# Substitutions at the interface of a nanobody and an RNase H domain protein

Our target is an RNase H type-1 domain-containing protein from unclassified Candidatus Omnitrophota: MKNKRVEIYIDGGSRGNPGPAGIGVVILDERGKKIKDIAKYIGETTNNIAEYNALLYGLEEALIIRADEILINMDSELVAKQLSGDYRVKDSNIKPLFERALNMLKSFKGFEIKHIKREKNKEADKLVNKAINLASLI

Our starting binder is a nanobody of 118 residues: EVQLVESGGGLVQPGGSLRLSCAASGFTFFVNSMSWVRQAPGKGLEWIGRIRNNGSTKYNPSLQSLVTISRDNSKNTLYLQMNSLRAEDTATYYCARYGLGSGEMDYWGQGTTVTVSS

This is the structural model for those sequences.
């Protein structure tokens, strides 16, 4: 079933900077019901790369489910301000991820990006921890 | 640096129409919601409306029939179309950007003055 509007919570993080890293994505329908969540270990990397990967996974999943409009919630001020253009992206490892994110945003009929407090992003944060914890059980 | 520059103000006769422009630079225009706000001489700020990146608008109910907000993301430009202007529409008109967090406006232009007078 096609979801016209979805709300997405993303979080990425590492244990150490760099260190073992994961991403968490929660996707809600128009009525606030969870459609999907993603917890994925992404190897050893930095916090900022993890945040951008979380964004990209969230955007890709929104495209897969054919969402027309999206609201993206993130607690990273840096990523939010880089997307808005308030902060320049200088890091050569971040720049390709940033450019890909902007290009993917153009694919939606509408989108909104919100910078939220960490207290409001707890489920995505739990998915990050779940991903990293599961990877440590090998 | 964020810049918002309004233009298109001036003297117009009652019943006339006017289109204001706001040129945006120094930020990623298509990511941000935008607003028009006006201030009549000796009065407080009056919110006119806001427009999302997809063109979706919301208006002050008291002005909804008189104004149309639009945007051209390829030109980084916000527009305000005003019709059937009256003397009470005399004001300085400001372009503003919404921040991504609280829904508050964080950057404002210098404004352009519209005078409705015969």
């Amino acid at each position: 079933m096609k979801n016209k509007r979805v709300e997405i919570y993303i979080d990425g993080g590492s244990r150490g900077n760099p260190g073992p890293a994961g991403i968490g994505v929660v996707i809600l329908d128009e009525r606030g019901k969870k459609i999907k969540d993603i917890a994925k270990y992404i190897g050893e990397t930095t916090n900022n790369i993890a945040e951008y990967n979380a964004l990209l996974y969230g955007l890709e999943e929104a495209l897969i489910i054919r969402a027309d409009e999206i609201l993206i919630n993130m607690d990273s001020e840096l990523v939010a301000k880089q997307l808005s253009g308030d902060y320049r992206v200088k890091d050569s490892n971040i720049k390709p991820l940033f450019e890909r994110a902007l290009n993917m945003l153009k694919s939606f009929k509408g989108f909104e990006i919100k910078h939220i407090k960490r207290e409001k992003n707890k489920e995505a944060d739990k998915l990050v921890n779940k991903a990293i914890n599961l990877a440590s059980l090998i | 640096e964020v810049q918002l520059v309004e233009s298109g103000g001036g003297l117009v006769q009652p019943g006339g129409s006017l289109r204001l422009s706001c040129a945006a630079s120094g930020f990623t225009f298509f990511v941000n919601s935008m607003s028009w706000v006006r201030q009549a001489p000796g009065k407080g700020l009056e919110w006119i409306g806001r427009i999302r990146n997809n063109g979706s608008t919301k208006y002050n109910p008291s002005l909804q029939s008189l104004v149309t907000i639009s945007r051209d993301n390829s030109k980084n430009t916000l527009y305000l179309q005003m019709n059937s202007l009256r003397a009470e529409d005399t004001a300085t008109y400001y372009c503003a950007r919404y921040g991504l967090g609280s829904g508050e406006m964080d950057y404002w232009g210098q404004g352009t003055t519209v005078t409705v007078s015969s």

Numbering runs sequentially along each chain, without an antibody scheme. The site on the target combines helical residues, including Ala80, Leu83, Ser84, Leu102 and Lys106, with the Gly85–Asp86 loop and a strand from Gly110 to His115.

In the binder's CDR1, Thr28 hydrogen bonds to the target backbone around Ser84, while Phe30 and Val31 lie against target Phe111. In CDR2, Asn53 and Asn54 meet the strand. In CDR3, Arg97 pairs with target Asp86, and Leu100 sits between helix and strand.

All the structures and effects we discuss are computed, and none is confirmed by experiment. Each variant is built on and compared with the best design so far, which we call the template.

## S33F

Think of S33F as a predicted upgrade to binding. Ser33 in CDR1 has no lasting contact with the target, whereas phenylalanine rests against target Glu112. Even a charged residue has a hydrocarbon stem, and covering it may be what helps. Binder Asn54 also gains a hydrogen bond to the backbone of target Lys109. We keep Phe33.

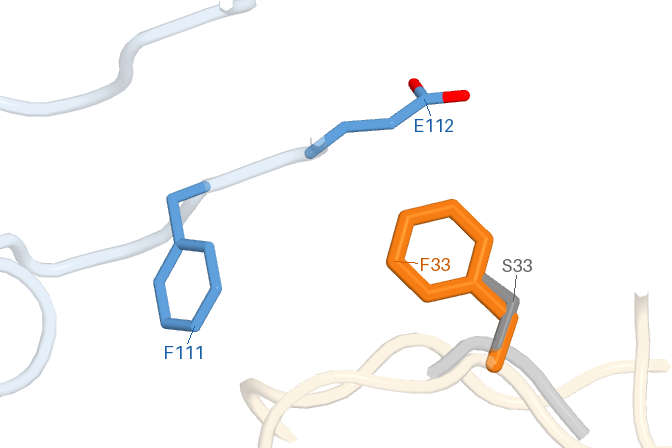
S33F, with the old side chain in gray, the new one in orange, and target Phe111 and Glu112 in blue. Each close-up shows one of several predicted models, with close polar atoms joined by dashes; the discussion ignores those that don't recur across predictions.

## L100K

Relative to the template, L100K makes the predicted interaction weaker. Leucine touches target Ala80, Ser84 and Ile113, and lysine keeps only Ile113. Binder Asn32 gains a hydrogen bond to the backbone of target Ser84, but a charge in this largely nonpolar spot probably costs more. Leu100 stays.

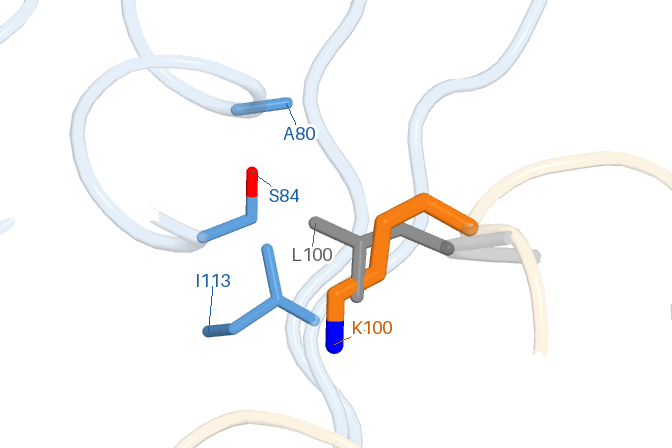
L100K beside target Ala80, Ser84 and Ile113.

## R97A

In silico, R97A should lower affinity. Alanine gives up the salt bridge to target Asp86. Other contacts shift: binder Tyr107 now hydrogen bonds to that aspartate, while binder Val31 loses target Leu83. The neutral hydrogen bond apparently cannot replace the charge pair, and we retain Arg97.

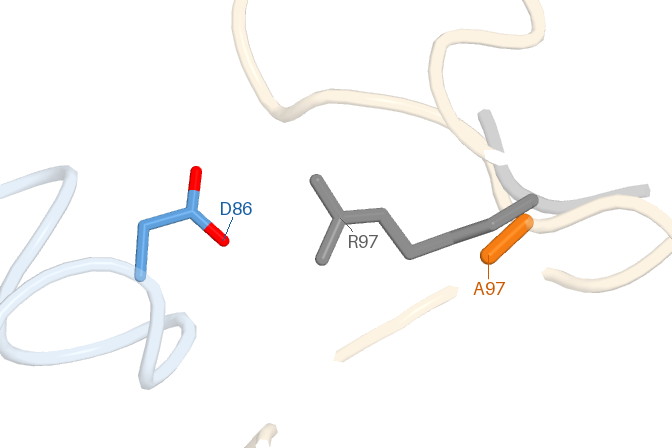
R97A beside target Asp86.

## T28N/L100M

Next we evaluate T28N/L100M, which helps predicted binding. Asn28 hydrogen bonds to the backbone of target Leu83 and Ser84, and lies against Gly85 where threonine makes a hydrogen bond. Met100 preserves leucine's packing, as a flexible nonpolar chain can, and its backbone bonds to that of target His115. We cannot divide the credit, and both substitutions join the template.

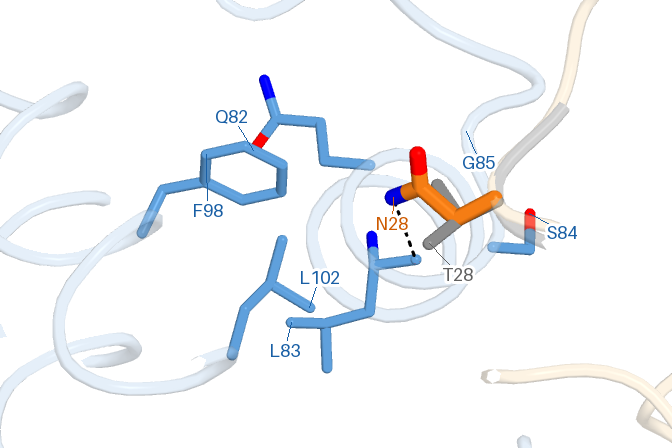
T28N among target Leu83, Ser84, Gly85 and their neighbors.

## N28Y/N53I

With N28Y/N53I, expected affinity falls sharply. In the template, Asn28 hydrogen bonds to the backbone of target Leu83, and Asn53 to that of target Phe111. Tyrosine may be too bulky, and isoleucine's side chain cannot hydrogen bond, but we have no reliable structure of the variant to check either idea. The template stands.

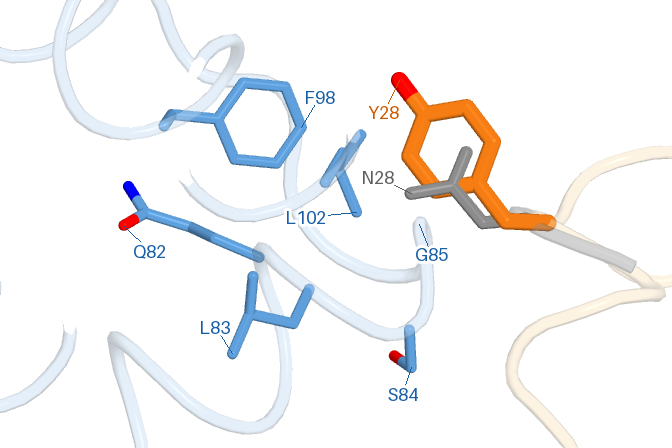
N28Y with target Leu83, Ser84, Gly85, Phe98 and Leu102.

## F30W/V31M

Think of F30W/V31M as a downgrade to modelled binding. Trp30 touches the same target residues as phenylalanine: Leu102, Lys106 and Phe111. Met31 leaves target Ser84 and reaches Leu102 and Leu105, and binder Arg52 gains a salt bridge to target Glu69. These contacts do not explain the loss. We keep neither substitution.

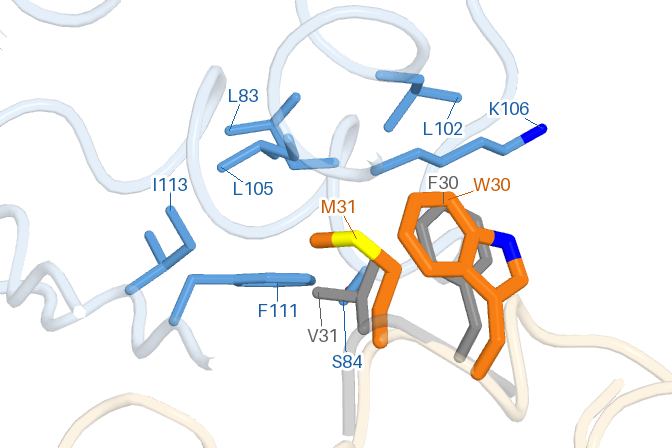
F30W/V31M near target Leu83, Leu102, Leu105, Lys106 and Phe111.

## M100Q

Compared with the template, M100Q weakens the computed interaction. Glutamine adds a hydrogen bond to the backbone of target Ala80 but loses methionine's packing against Ser84 and Ile113. Binder Arg52 again pairs with target Glu69. Taken with lysine, this suggests that position 100 needs nonpolar bulk more than a polar tip, so Met100 stays.

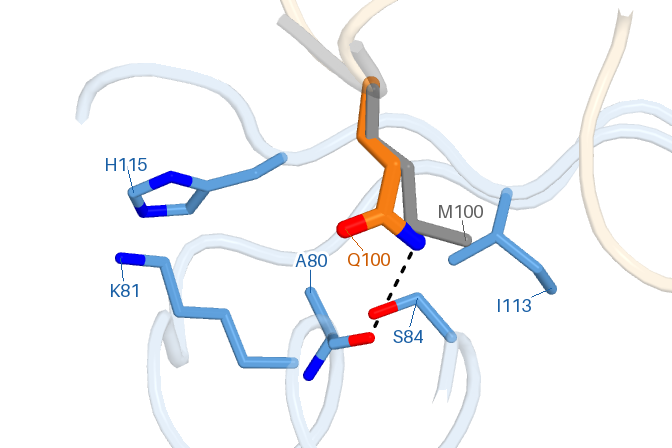
M100Q with target Ala80, Ser84, Ile113 and His115.

## F27Y/R97H

In silico, F27Y/R97H should lower affinity greatly. Binder Phe27 only grazes target Ser84, Gly85 and Asp86, while Arg97 supplies the salt bridge. Histidine, shorter and mostly neutral, is unlikely to reproduce that bridge. The variant cannot be placed with confidence, however, and either substitution could contribute. We drop both.

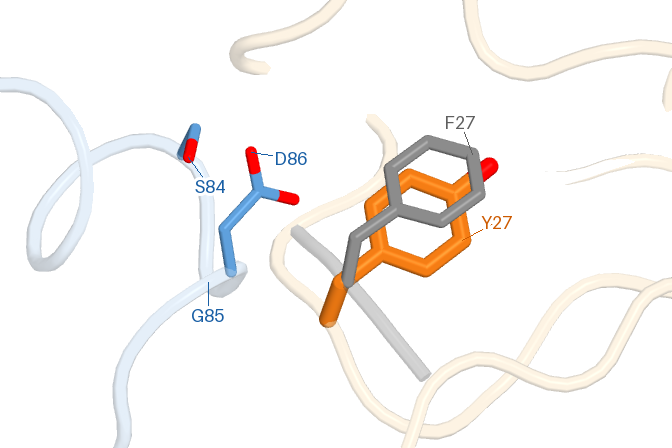
F27Y beside target Ser84, Gly85 and Asp86.

## V31F/N54H

We modify the binder through V31F/N54H, and its predicted affinity falls steeply. In the template, Val31 nestles against target Leu83, Ser84 and Phe111, and Asn54 bonds to the backbone of target Lys109 while touching Gly110. Rings may crowd either spot, though the new arrangement is too uncertain to tell. Neither is carried forward.

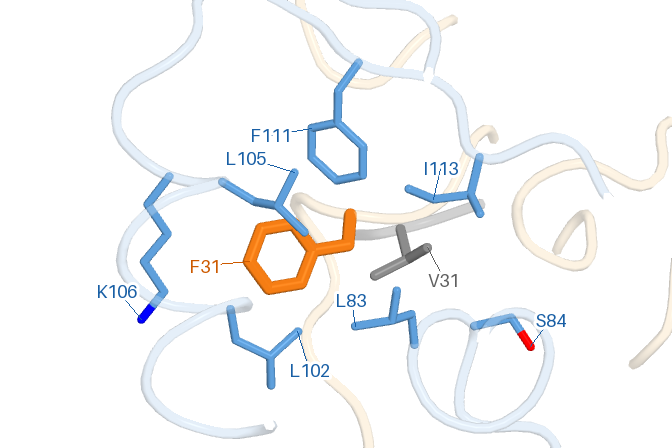
V31F amid target Leu83, Ser84, Phe111 and nearby residues.

## G99S/G101S

Think of G99S/G101S, in CDR3, as a computed upgrade. Gly101 only brushes target His115, whereas Ser101 hydrogen bonds to it. Position 99 has no stable target contact before or after, and binder Met100 loses its contact with target Ala80. The gain could come from the new bond, from a less flexible loop, or from both. The serines enter the template.

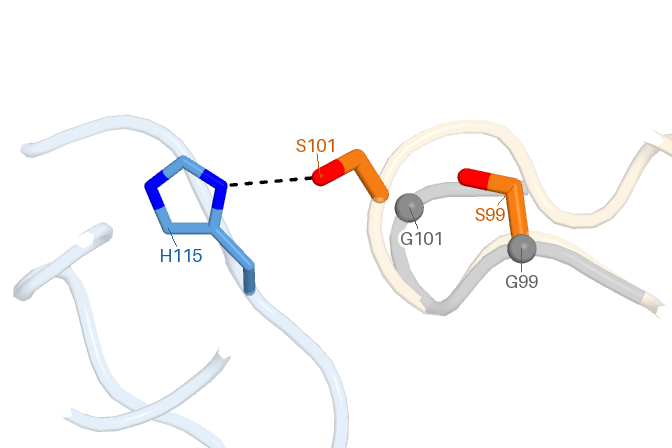
G99S/G101S with target His115.

## F30P/N32H

Relative to the template, F30P/N32H makes the predicted interaction far weaker, leaving no dependable structure. Binder Phe30 covers target Lys106 and Phe111 in the template, and Asn32 bonds to the backbone of target Ser84. Proline removes the aromatic ring and may distort CDR1, while histidine may disturb that bond. We discard the pair.

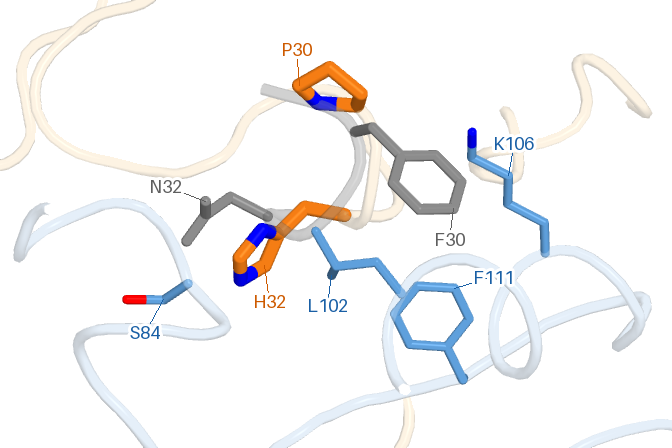
F30P/N32H near target Ser84, Leu102, Lys106 and Phe111.

## N28S/F33L

By computation, N28S/F33L should lower affinity. Ser28 keeps the hydrogen bonds to target Leu83 and Ser84 but no longer lies against Gly85. Leu33 still touches target Glu112, which gains a salt bridge from binder Arg52. Both new side chains are smaller, so they may bury less surface. Asn28 and Phe33 remain.

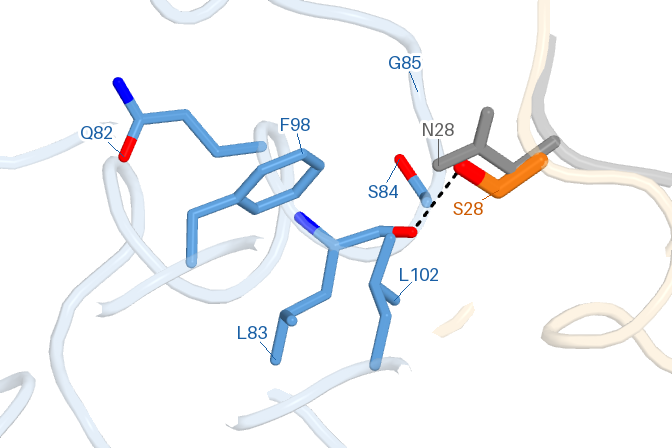
N28S among target Leu83, Ser84, Gly85 and their neighbors.

## V31Y

We evaluate V31Y alone, and it hurts predicted binding badly. Valine fits against target Leu83 and Ser84, but with tyrosine no convincing complex emerges. Limited room is the likely reason, consistent with the losses in the pairs containing Met31 and Phe31. We keep Val31.

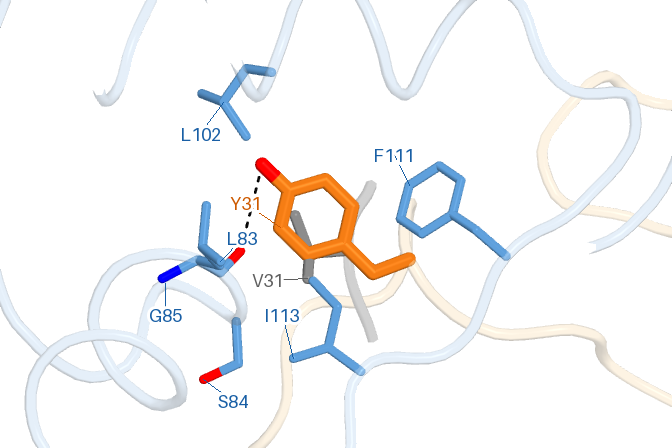
V31Y amid target Leu83, Ser84, Leu102, Phe111 and Ile113.

## G26S/R97Y

With G26S/R97Y, modelled affinity drops a long way, and the binder's placement becomes uncertain. Binder Gly26 only skims target Gly85, and tyrosine cannot supply Arg97's charge to target Asp86. A lost salt bridge would fit the alanine and histidine variants too, although Ser26 may share the blame. The template is unchanged.

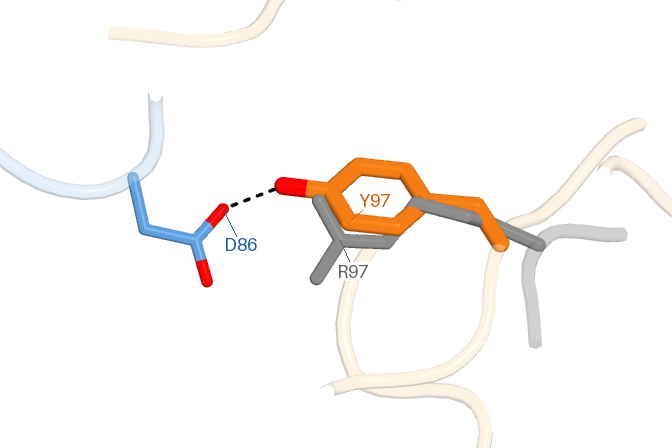
R97Y beside target Asp86.

## F27Y/F30M

Think of F27Y/F30M as a large predicted downgrade. It adds a hydroxyl near the target's Gly85–Asp86 loop and removes the ring that covers target Lys106 and Phe111. Either might matter, and we have no trustworthy new contacts to inspect. Both phenylalanines stay.

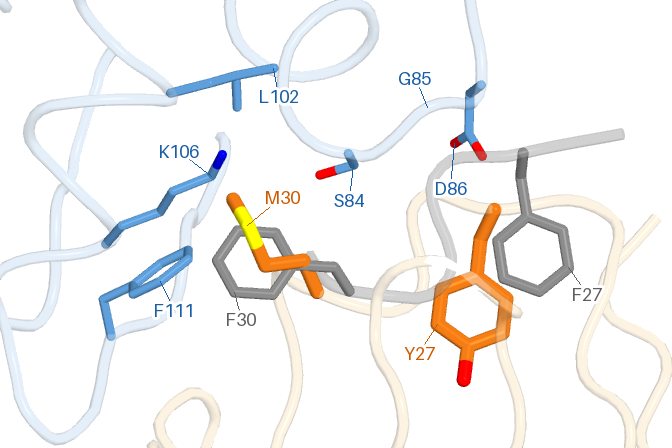
F27Y/F30M with target Ser84, Gly85, Asp86, Leu102, Lys106 and Phe111.

## S56R

Relative to the template, S56R leaves the predicted interaction about as strong. Ser56 in CDR2 has no regular partner on the target, and arginine forms a salt bridge with target Glu69. Perhaps the cost of ordering and desolvating a long side chain cancels the attraction. We stay with Ser56.

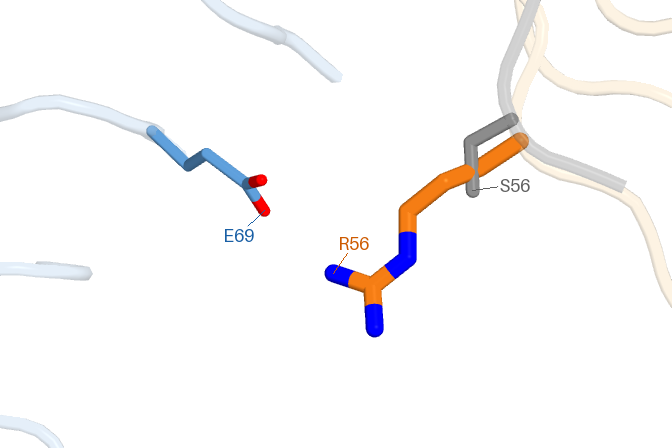
S56R beside target Glu69.

## N53Y

In silico, N53Y should lower affinity severely. Binder Asn53 both touches target Phe111 and hydrogen bonds to its backbone. Tyrosine probably cannot fit so close to the strand, though the variant gives no reliable structure to confirm this. Asn53 remains.

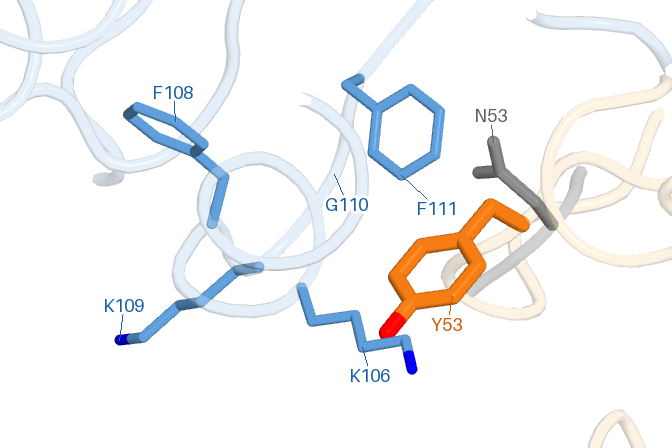
N53Y near target Lys106, Phe108, Lys109, Gly110 and Phe111.

## N32M/Y98I

We evaluate N32M/Y98I, which helps computed binding. Position 32 trades a hydrogen bond to the backbone of target Ser84 for packing against that residue. Position 98 in CDR3 has no persistent target contact as either tyrosine or isoleucine, so any effect there is presumably indirect. We cannot separate the contributions, and we keep both.

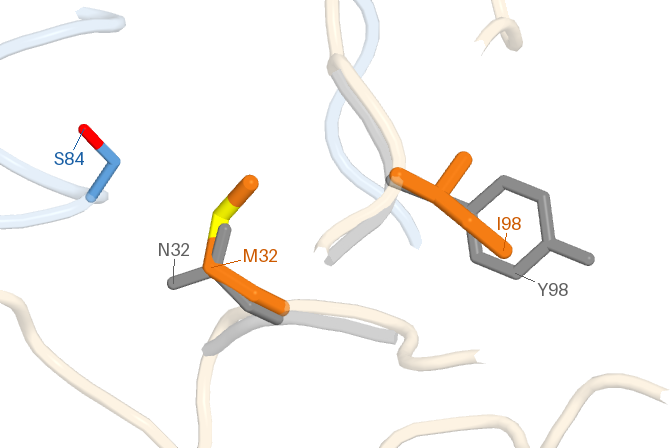
N32M/Y98I with target Ser84.

## S33F/T28N/L100M/G99S/G101S/N32M/Y98I

These substitutions together give our best design, predicted to bind far better than the starting nanobody, with a confidently modelled interface: EVQLVESGGGLVQPGGSLRLSCAASGFNFFVMFMSWVRQAPGKGLEWIGRIRNNGSTKYNPSLQSLVTISRDNSKNTLYLQMNSLRAEDTATYYCARISMSSGEMDYWGQGTTVTVSS

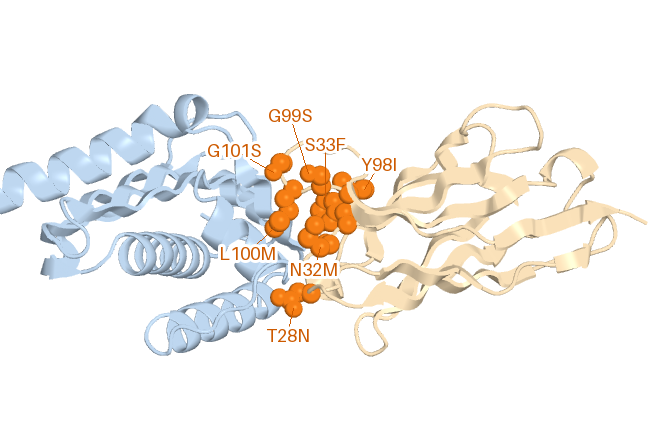
The whole complex, with the target in pale blue, the binder in pale orange, and side chains that differ from the start as orange spheres.

So what does this target want from a binder? In CDR1, the predictions favor a small nonpolar residue at 31, against target Leu83 and Ser84, and phenylalanine at 33, over target Glu112. They also favor Phe27, a backbone-bonding Asn28, Phe30 against target Phe111, and Met32 with CDR3's Ile98, although that evidence comes only from paired substitutions.

In CDR2, they favor the compact amide of Asn53 against the target strand. In CDR3, they favor Arg97 opposite target Asp86, a nonpolar chain such as methionine at 100, and the serine pair at 99 and 101, with Ser101 reaching target His115.

The predictions argue against large rings at binder positions 31 and 53, a polar or charged side chain at 100, and removing the charge at 97. An added salt bridge, as at 56, need not raise expected affinity. What they reward is a close fit along the target's helix and strand, with the salt bridge to its Asp86 intact.